# Designing a minibinder for a bacterial nucleotidyl transferase domain

How can a helical binder cover a greasy patch that has charged neighbors? On this target, a bacterial polymerase nucleotidyl transferase domain-containing protein, F62, F63, L65 and V66 lie beside basic R67 and R70 and acidic E69 and D81. Covering the patch also means accommodating those charges.

Target sequence: MGTKHQIFPTKELLDQNRSEIREICRRYAVHSLRLFGSIALGKGHRDSDIDILVRFKRPVGFFHLVRLERELSKLLGVTVDLVTEKSLSPYIRTQVMASSRVLYESA

Starting binder, 88 residues: QLIKELEDEEFLEEVRKFLRENLFVEDDEEEEDDEYAILLRYALRNLLKSFNNYLFAKKLGASEEVLIKLLKELKKMHSDIKKFISKR

Predicted structure:
């Protein structure tokens, strides 16, 4: 009986893990994390990914992003979909930036 | 122009084949703790997303400037994953 089926991707899940998210962000040189997509709009369902826009303090390689995505997904027990501003679809970029919510911002 | 379009189509077919070959990994529970396999799975998921983003943008008639940017990102991801695999 795995707990995966009982973990619902919600803003409350993110709030419950804020301290650990902060620690992971420090290790990965994250400048900011912003929640967007269905979870940010309160329209998530059990199988929803948690969509997060990430900005780093410096340029990073692809696998730096992949490792961070994996760490956050492991922590939360749900799939986290990390994107950078460069990889964000140009058709939704403005809407995402305007409607996103800050999860983490470095000092 | 036609040569560039053929090279892009050849590359896209290469990526499609690469994804099919590597996303059909027979996973069992013992392999779930393999950090290499886990990271590769996450990386391949990102490549698939980038590939689909390019195809969708092209279908919608995105500008040549947008398509060039997306293709550049796709090429870099593909190259990085191939390097990751070769270093195991």
């Amino acid at each position: 009986m795995g707990t995966k089926h009982q973990i619902f991707p919600t803003k409350e899940l993110l709030d419950q893990n804020r301290s650990e998210i902060r620690e992971i962000c420090r290790r990965y040189a994250v400048h900011s994390l912003r929640l967007f997509g269905s979870i940010a709009l309160g329209k998530g369902h059990r199988d929803s990914d948690i969509d997060i826009l990430v900005r780093f303090k410096r340029p990073v390689g692809f696998f730096h992003l992949v490792r961070l995505e994996r760490e956050l997904s492991k922590l939360l027990g749900v799939t986290v979909d990390l994107v950078t501003e460069k990889s964000l679809s140009p058709y939704i970029r403005t809407q995402v930036m305007a409607s996103s919510r800050v999860l983490y911002e470095s000092a | 122009q036609l040569i560039k379009e053929l090279e892009d189509e050849e590359f896209l077919e290469e990526v499609r084949k690469f994804l099919r070959e590597n996303l059909f990994v027979e996973d069992d529970e013992e392999e779930e703790d393999d950090e290499y396999a886990i990271l590769l799975r996450y990386a391949l998921r990102n490549l698939l997303k980038s590939f689909n983003n390019y195809l969708f943008a092209k279908k919608l008639g995105a500008s040549e400037e947008v398509l060039i940017k997306l293709l550049k990102e796709l090429k870099k991801m593909h190259s990085d994953i191939k390097k990751f695999i070769s270093k195991r």

The structures here are computed, so every effect on binding is a prediction rather than a measurement. Each round mutates the binder and compares it with the parent sequence, the best design so far.

## Round 1

Q: What does F84H do in helix 3?

A: It is predicted to destabilize the complex greatly. Binder F84 lay against target F63, and the variant has no reliable pose. Polar histidine may be a poorer partner for that ring in this parent.

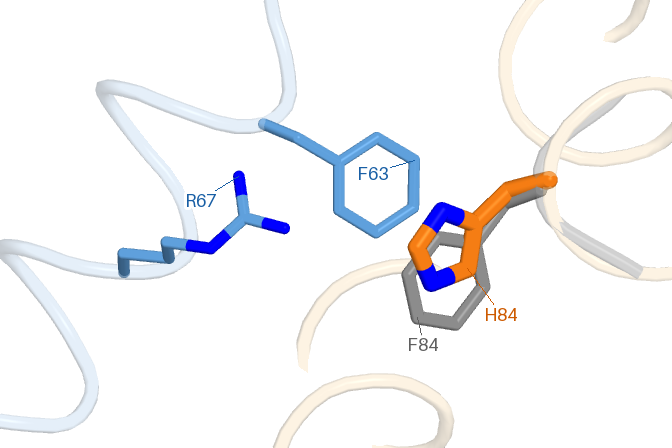
F84H overlaid on the parent's pose near target F63 and R67, with the old side chain gray, the new one orange and target residues blue. The close-ups each come from a single predicted structure, whose polar contacts are dashed; the discussion ignores those that don't recur across predictions.

## Round 2

Q: How does Y42E+F84Y fare?

A: A large destabilization is predicted. Binder Y42, in helix 2, rested on target E69, R70 and S73, and binder F84 on target F63. Glutamate might repel E69, but with two mutations and no trustworthy pose, the cause is unresolved.

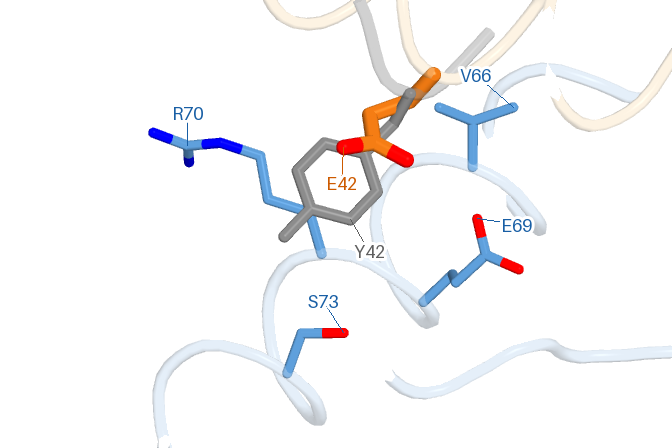
Y42E with target V66, E69, R70 and S73.

## Round 3

Q: What follows from L39D+A43S in helix 2?

A: The pair is predicted to destabilize the complex severely. Binder L39 touched target R67 and R70, while binder A43 sat against target F62, F63 and V66. Both replacements add polarity, but the uncertain pose cannot show which matters.

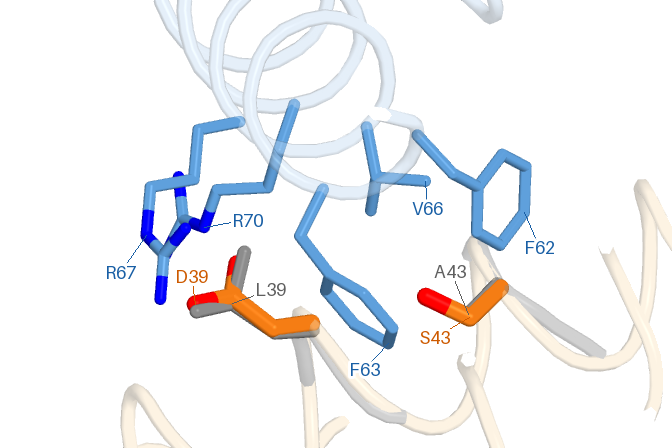
L39D+A43S overlaid on the parent's pose near target F62, F63, V66, R67 and R70.

## Round 4

Q: What is the effect of E35Y+D80I, in helices 2 and 3?

A: Predicted stability falls sharply. Binder E35 formed a salt bridge with target R70, and binder D80 touched target F62. Tyrosine cannot supply that charge, though neither mutation is isolated and the variant cannot be placed with confidence.

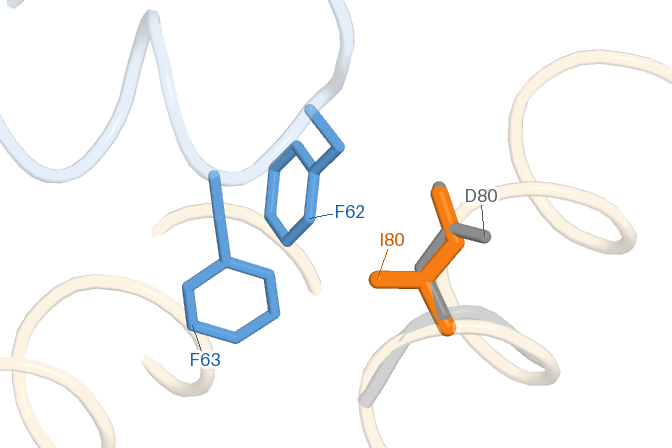
E35Y+D80I overlaid on the parent's pose, showing D80I near target F62 and F63.

## Round 5

Q: What does N46Y do in helix 2?

A: It is predicted to stabilize the complex greatly and is carried forward. Asparagine touched target F62 and hydrogen-bonded to E69. Tyrosine keeps both contacts, packs against target L65, V66 and E69, and hydrogen-bonds to the L82 backbone. The larger side chain probably fills this space better.

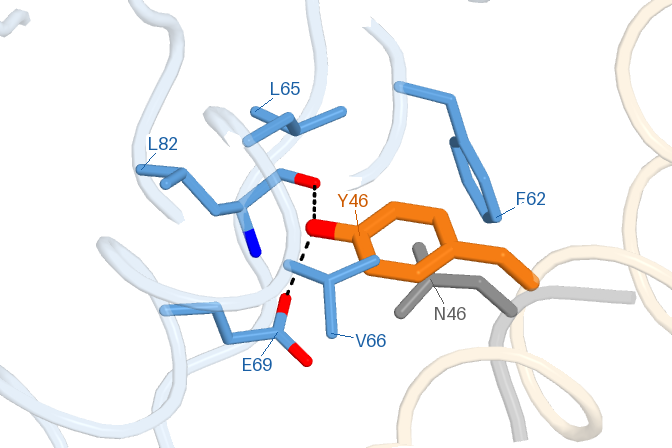
N46Y with target F62, L65, V66, E69 and L82.

## Round 6

Q: How does L39D fare alone?

A: Strong destabilization is predicted. Where leucine packed on target R67 and R70, aspartate forms salt bridges with both and touches F63 and R67. These contacts do not explain the loss, although stripping water from a charged group may be costly in this parent.

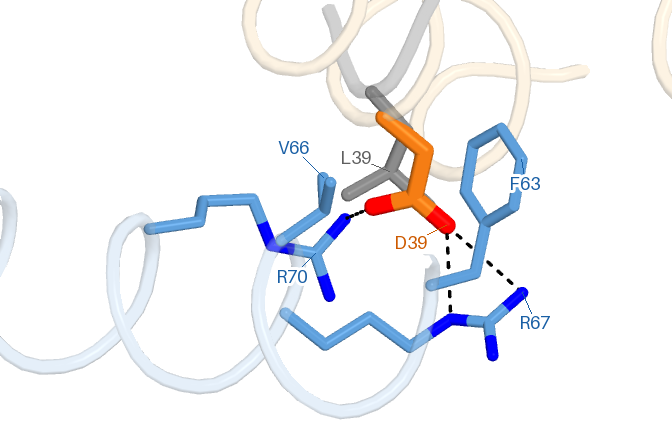
L39D with target F63, V66, R67 and R70.

## Round 7

Q: What comes of A57H in helix 2?

A: It is predicted to stabilize the complex and joins the parent sequence. Alanine only grazed target Y91, whereas histidine rests on target S89 and hydrogen-bonds to it, plausibly extending the interface. Binder K49 also gains a salt bridge to target E69, and binder S63 a backbone hydrogen bond to target Y91. Binder Y42 and Y46 give up some contacts.

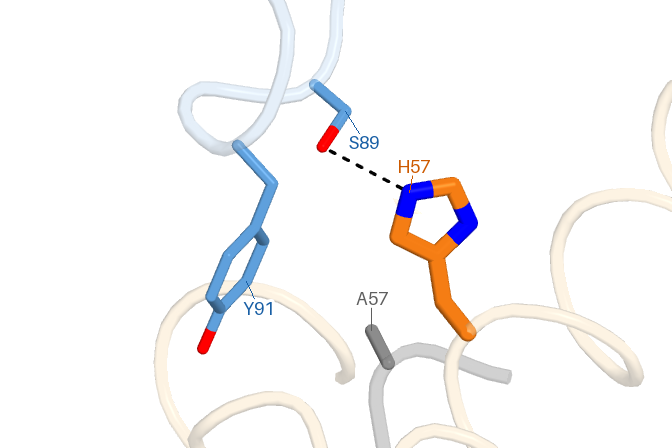
A57H with target S89 and Y91.

## Round 8

Q: What happens with Y46H?

A: Predicted stability is about the same, so tyrosine stays. Histidine still touches target F62 and E69, losing L65 and the L82 backbone bond but gaining a hydrogen bond to E69. That exchange may roughly balance.

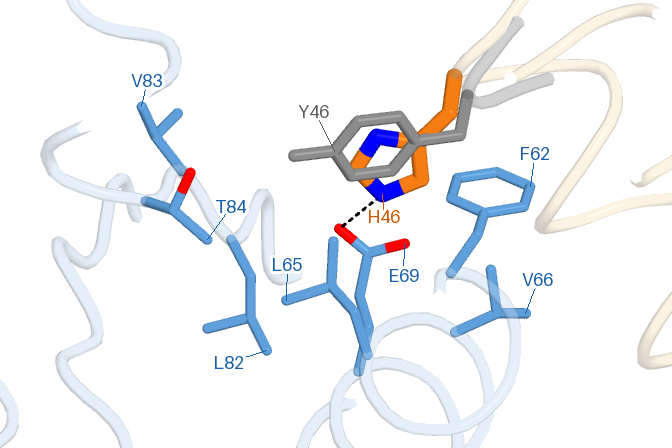
Y46H with target F62, L65, V66, E69, L82, V83 and T84.

## Round 9

Q: What does K49T do in helix 2?

A: The mutation is predicted to destabilize the complex. Lysine formed salt bridges with target E69 and D81, while threonine makes no lasting target contact. This acidic region appears to favor a long, positive side chain.

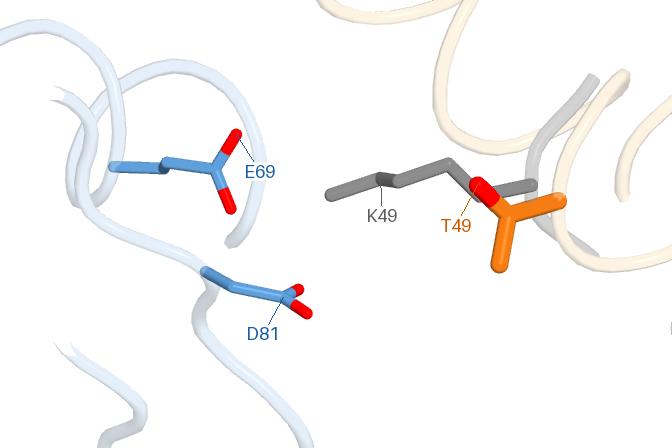
K49T with target E69 and D81.

## Round 10

Q: How does Y42I+Y46K fare?

A: The pair is predicted to stabilize the complex, and both mutations are kept. Binder Y42 touched only target R70 in the parent, while isoleucine also reaches V66 and E69. Binder K46 retains tyrosine's packing on target F62, L65 and E69 and its L82 backbone bond, and adds salt bridges to E69 and D81. Lysine's hydrocarbon stem and charged tip seem suited to this boundary, but neither mutation can be credited alone.

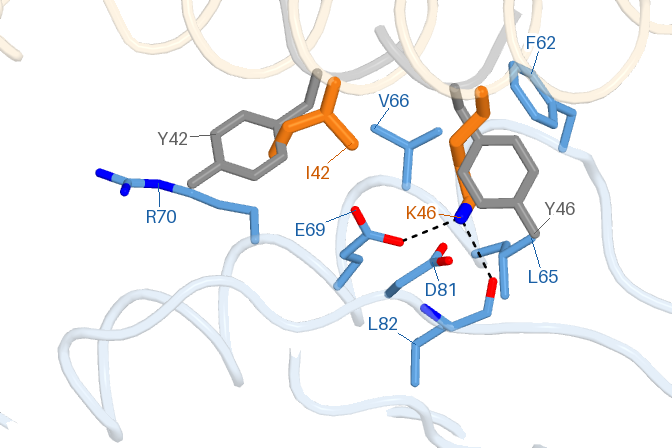
Y42I+Y46K with target F62, L65, V66, E69, R70, D81 and L82.

## Round 11

Q: What does F84H do in this parent?

A: Little change in stability is predicted, and the mutation is not kept. Histidine lies against target F63 as phenylalanine did. Compared with round 1, the interface may now have enough support elsewhere to tolerate a polar ring.

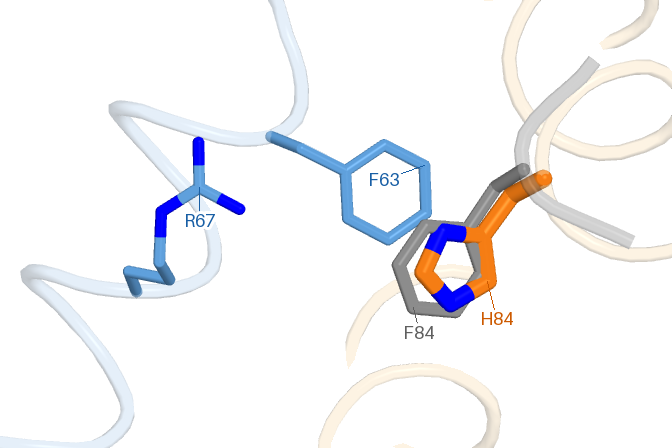
F84H with target F63 and R67.

## Round 12

Q: What follows from E35W?

A: The complex is predicted to be about as stable as before. Glutamate's salt bridge to target R70 disappears, and tryptophan finds no steady partner. That bridge seems dispensable here.

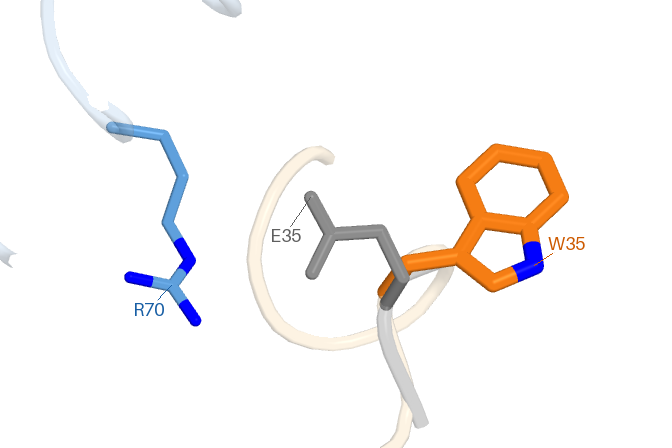
E35W with target R70.

## Round 13

Q: How does L39D fare in this parent?

A: Its predicted effect is roughly neutral. Aspartate keeps leucine's contacts with target V66 and R70, loses R67 and forms a salt bridge with R70. The contrast with round 6 suggests that its cost depends on the surrounding binder residues.

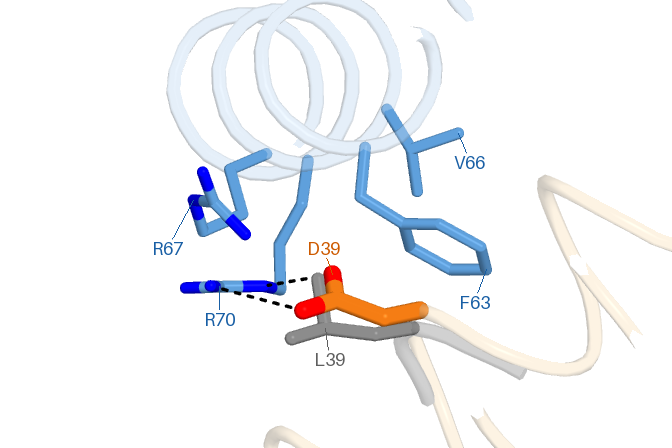
L39D with target F63, V66, R67 and R70.

## Round 14

Q: What is the effect of M77Y in helix 3?

A: It is predicted to leave stability essentially unchanged. Tyrosine covers target F62 as methionine did and adds a hydrogen bond to target S87. That bond may merely replace one with water.

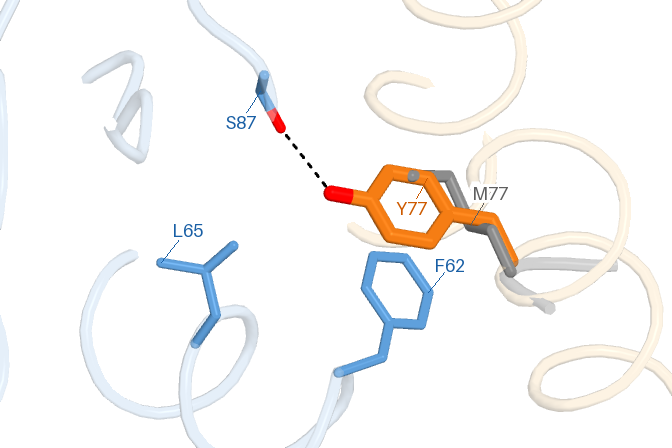
M77Y with target F62, L65 and S87.

## Round 15

Q: What does I81T do in helix 3?

A: No clear shift in stability is predicted. Threonine largely loses isoleucine's packing on target F62 and F63. Binder D80 may compensate by touching F63 and hydrogen-bonding to the F62 backbone.

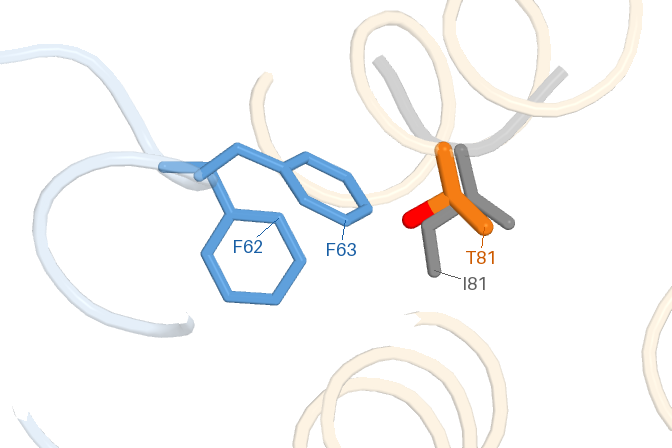
I81T with target F62 and F63.

## Round 16

Q: What comes of E73L+F84H in helix 3?

A: Predicted stability holds about level. Binder L73 touches target K86 as glutamate did, and binder H84 stays against target F63. Neither contact seems to require the original side chain.

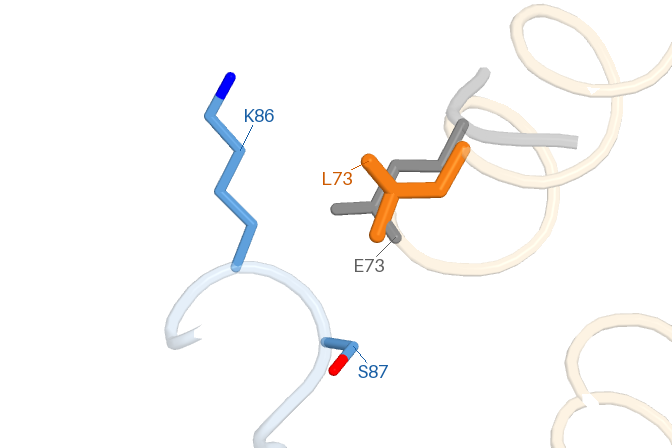
E73L+F84H, showing E73L with target K86 and S87.

## Round 17

Q: How does A43S fare alone?

A: It is predicted to neither stabilize nor destabilize the complex appreciably. Serine keeps alanine's contacts with target F62 and F63, probably because it is small enough for the same space.

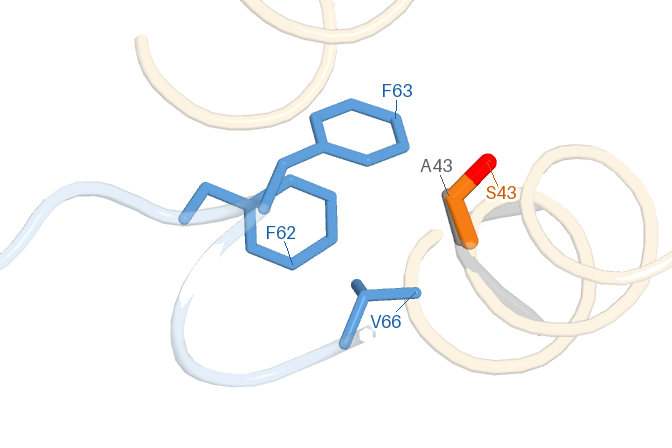
A43S with target F62, F63 and V66.

## Round 18

Q: What happens with K46M?

A: The prediction is for similar stability. Methionine loses lysine's salt bridges and L82 backbone bond, but keeps its packing on target F62, L65 and E69 and adds V66. Filling this space may matter more than carrying a charge.

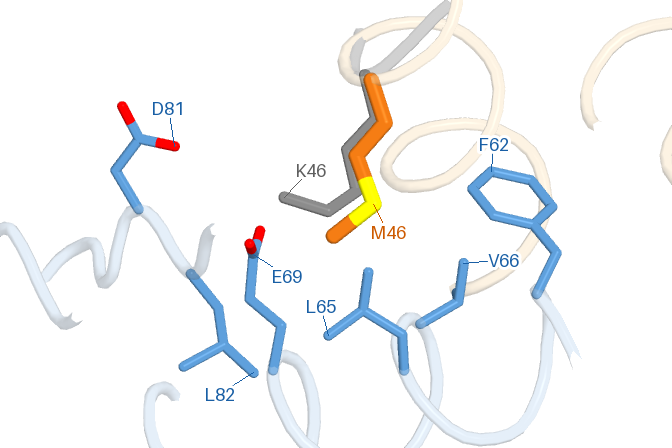
K46M with target F62, L65, V66, E69, D81 and L82.

## Round 19

Q: What does E35D+L39D do?

A: The pair makes little predicted difference to stability. Binder D35 keeps the salt bridge to target R70 and adds one to K74. Binder D39 also pairs with R70, trading leucine's contact with target R67 for F63. Lost packing by binder K46, H57 and E73 may offset the new bridges.

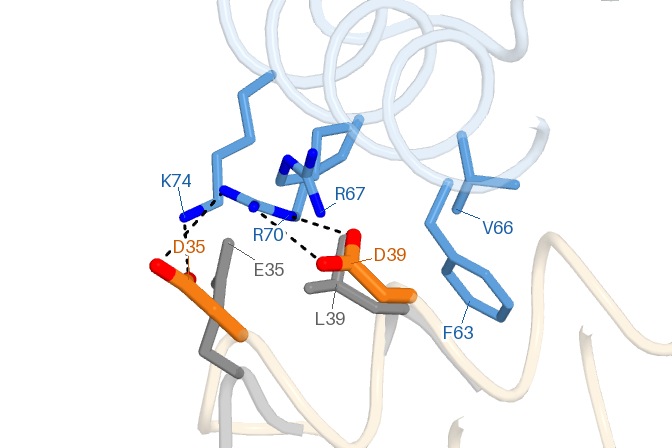
E35D+L39D with target F63, V66, R67, R70 and K74.

## What this target wants from a binder

The best design overall comes from round 10 and differs from the start by Y42I+N46K+A57H. It is predicted to form a far more stable complex, with a confidently modeled interface.

Final sequence: QLIKELEDEEFLEEVRKFLRENLFVEDDEEEEDDEYAILLRIALRKLLKSFNNYLFHKKLGASEEVLIKLLKELKKMHSDIKKFISKR

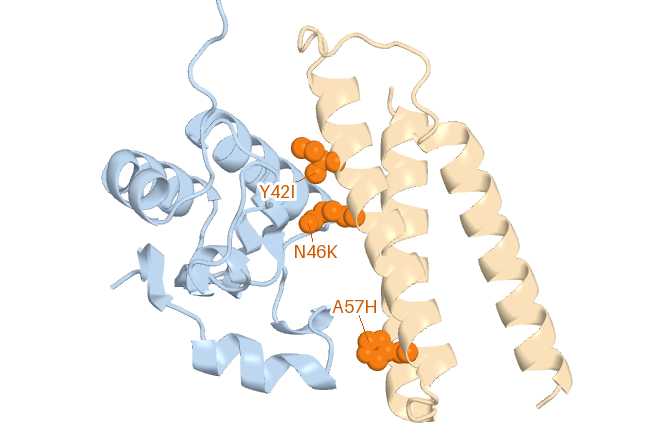
The final complex, with the target pale blue, the binder pale orange and the side chains that differ from the start as orange spheres.

The predictions favor a side chain larger than asparagine at binder position 46, where target F62 meets E69. Tyrosine and histidine perform alike in one parent, and lysine and methionine in another. They also favor lysine at binder 49, facing target D49 and D81, and histidine at binder 57, reaching target S89. Isoleucine at binder 42 suits target V66, E69 and R70, though it is tested only alongside K46.

Binder L39 packs on target V66, R67 and R70, while small A43 and hydrophobic M77, I81 and F84 cover the target's F62 and F63 patch. Each accepts a more polar replacement in the final design, without a predicted gain.

The predictions argue against shortening binder K49 to threonine, and against relying on extra salt bridges to the target's arginines. They also counsel caution with L39D and F84H, which are tolerated in the final design but predicted to destabilize earlier ones greatly.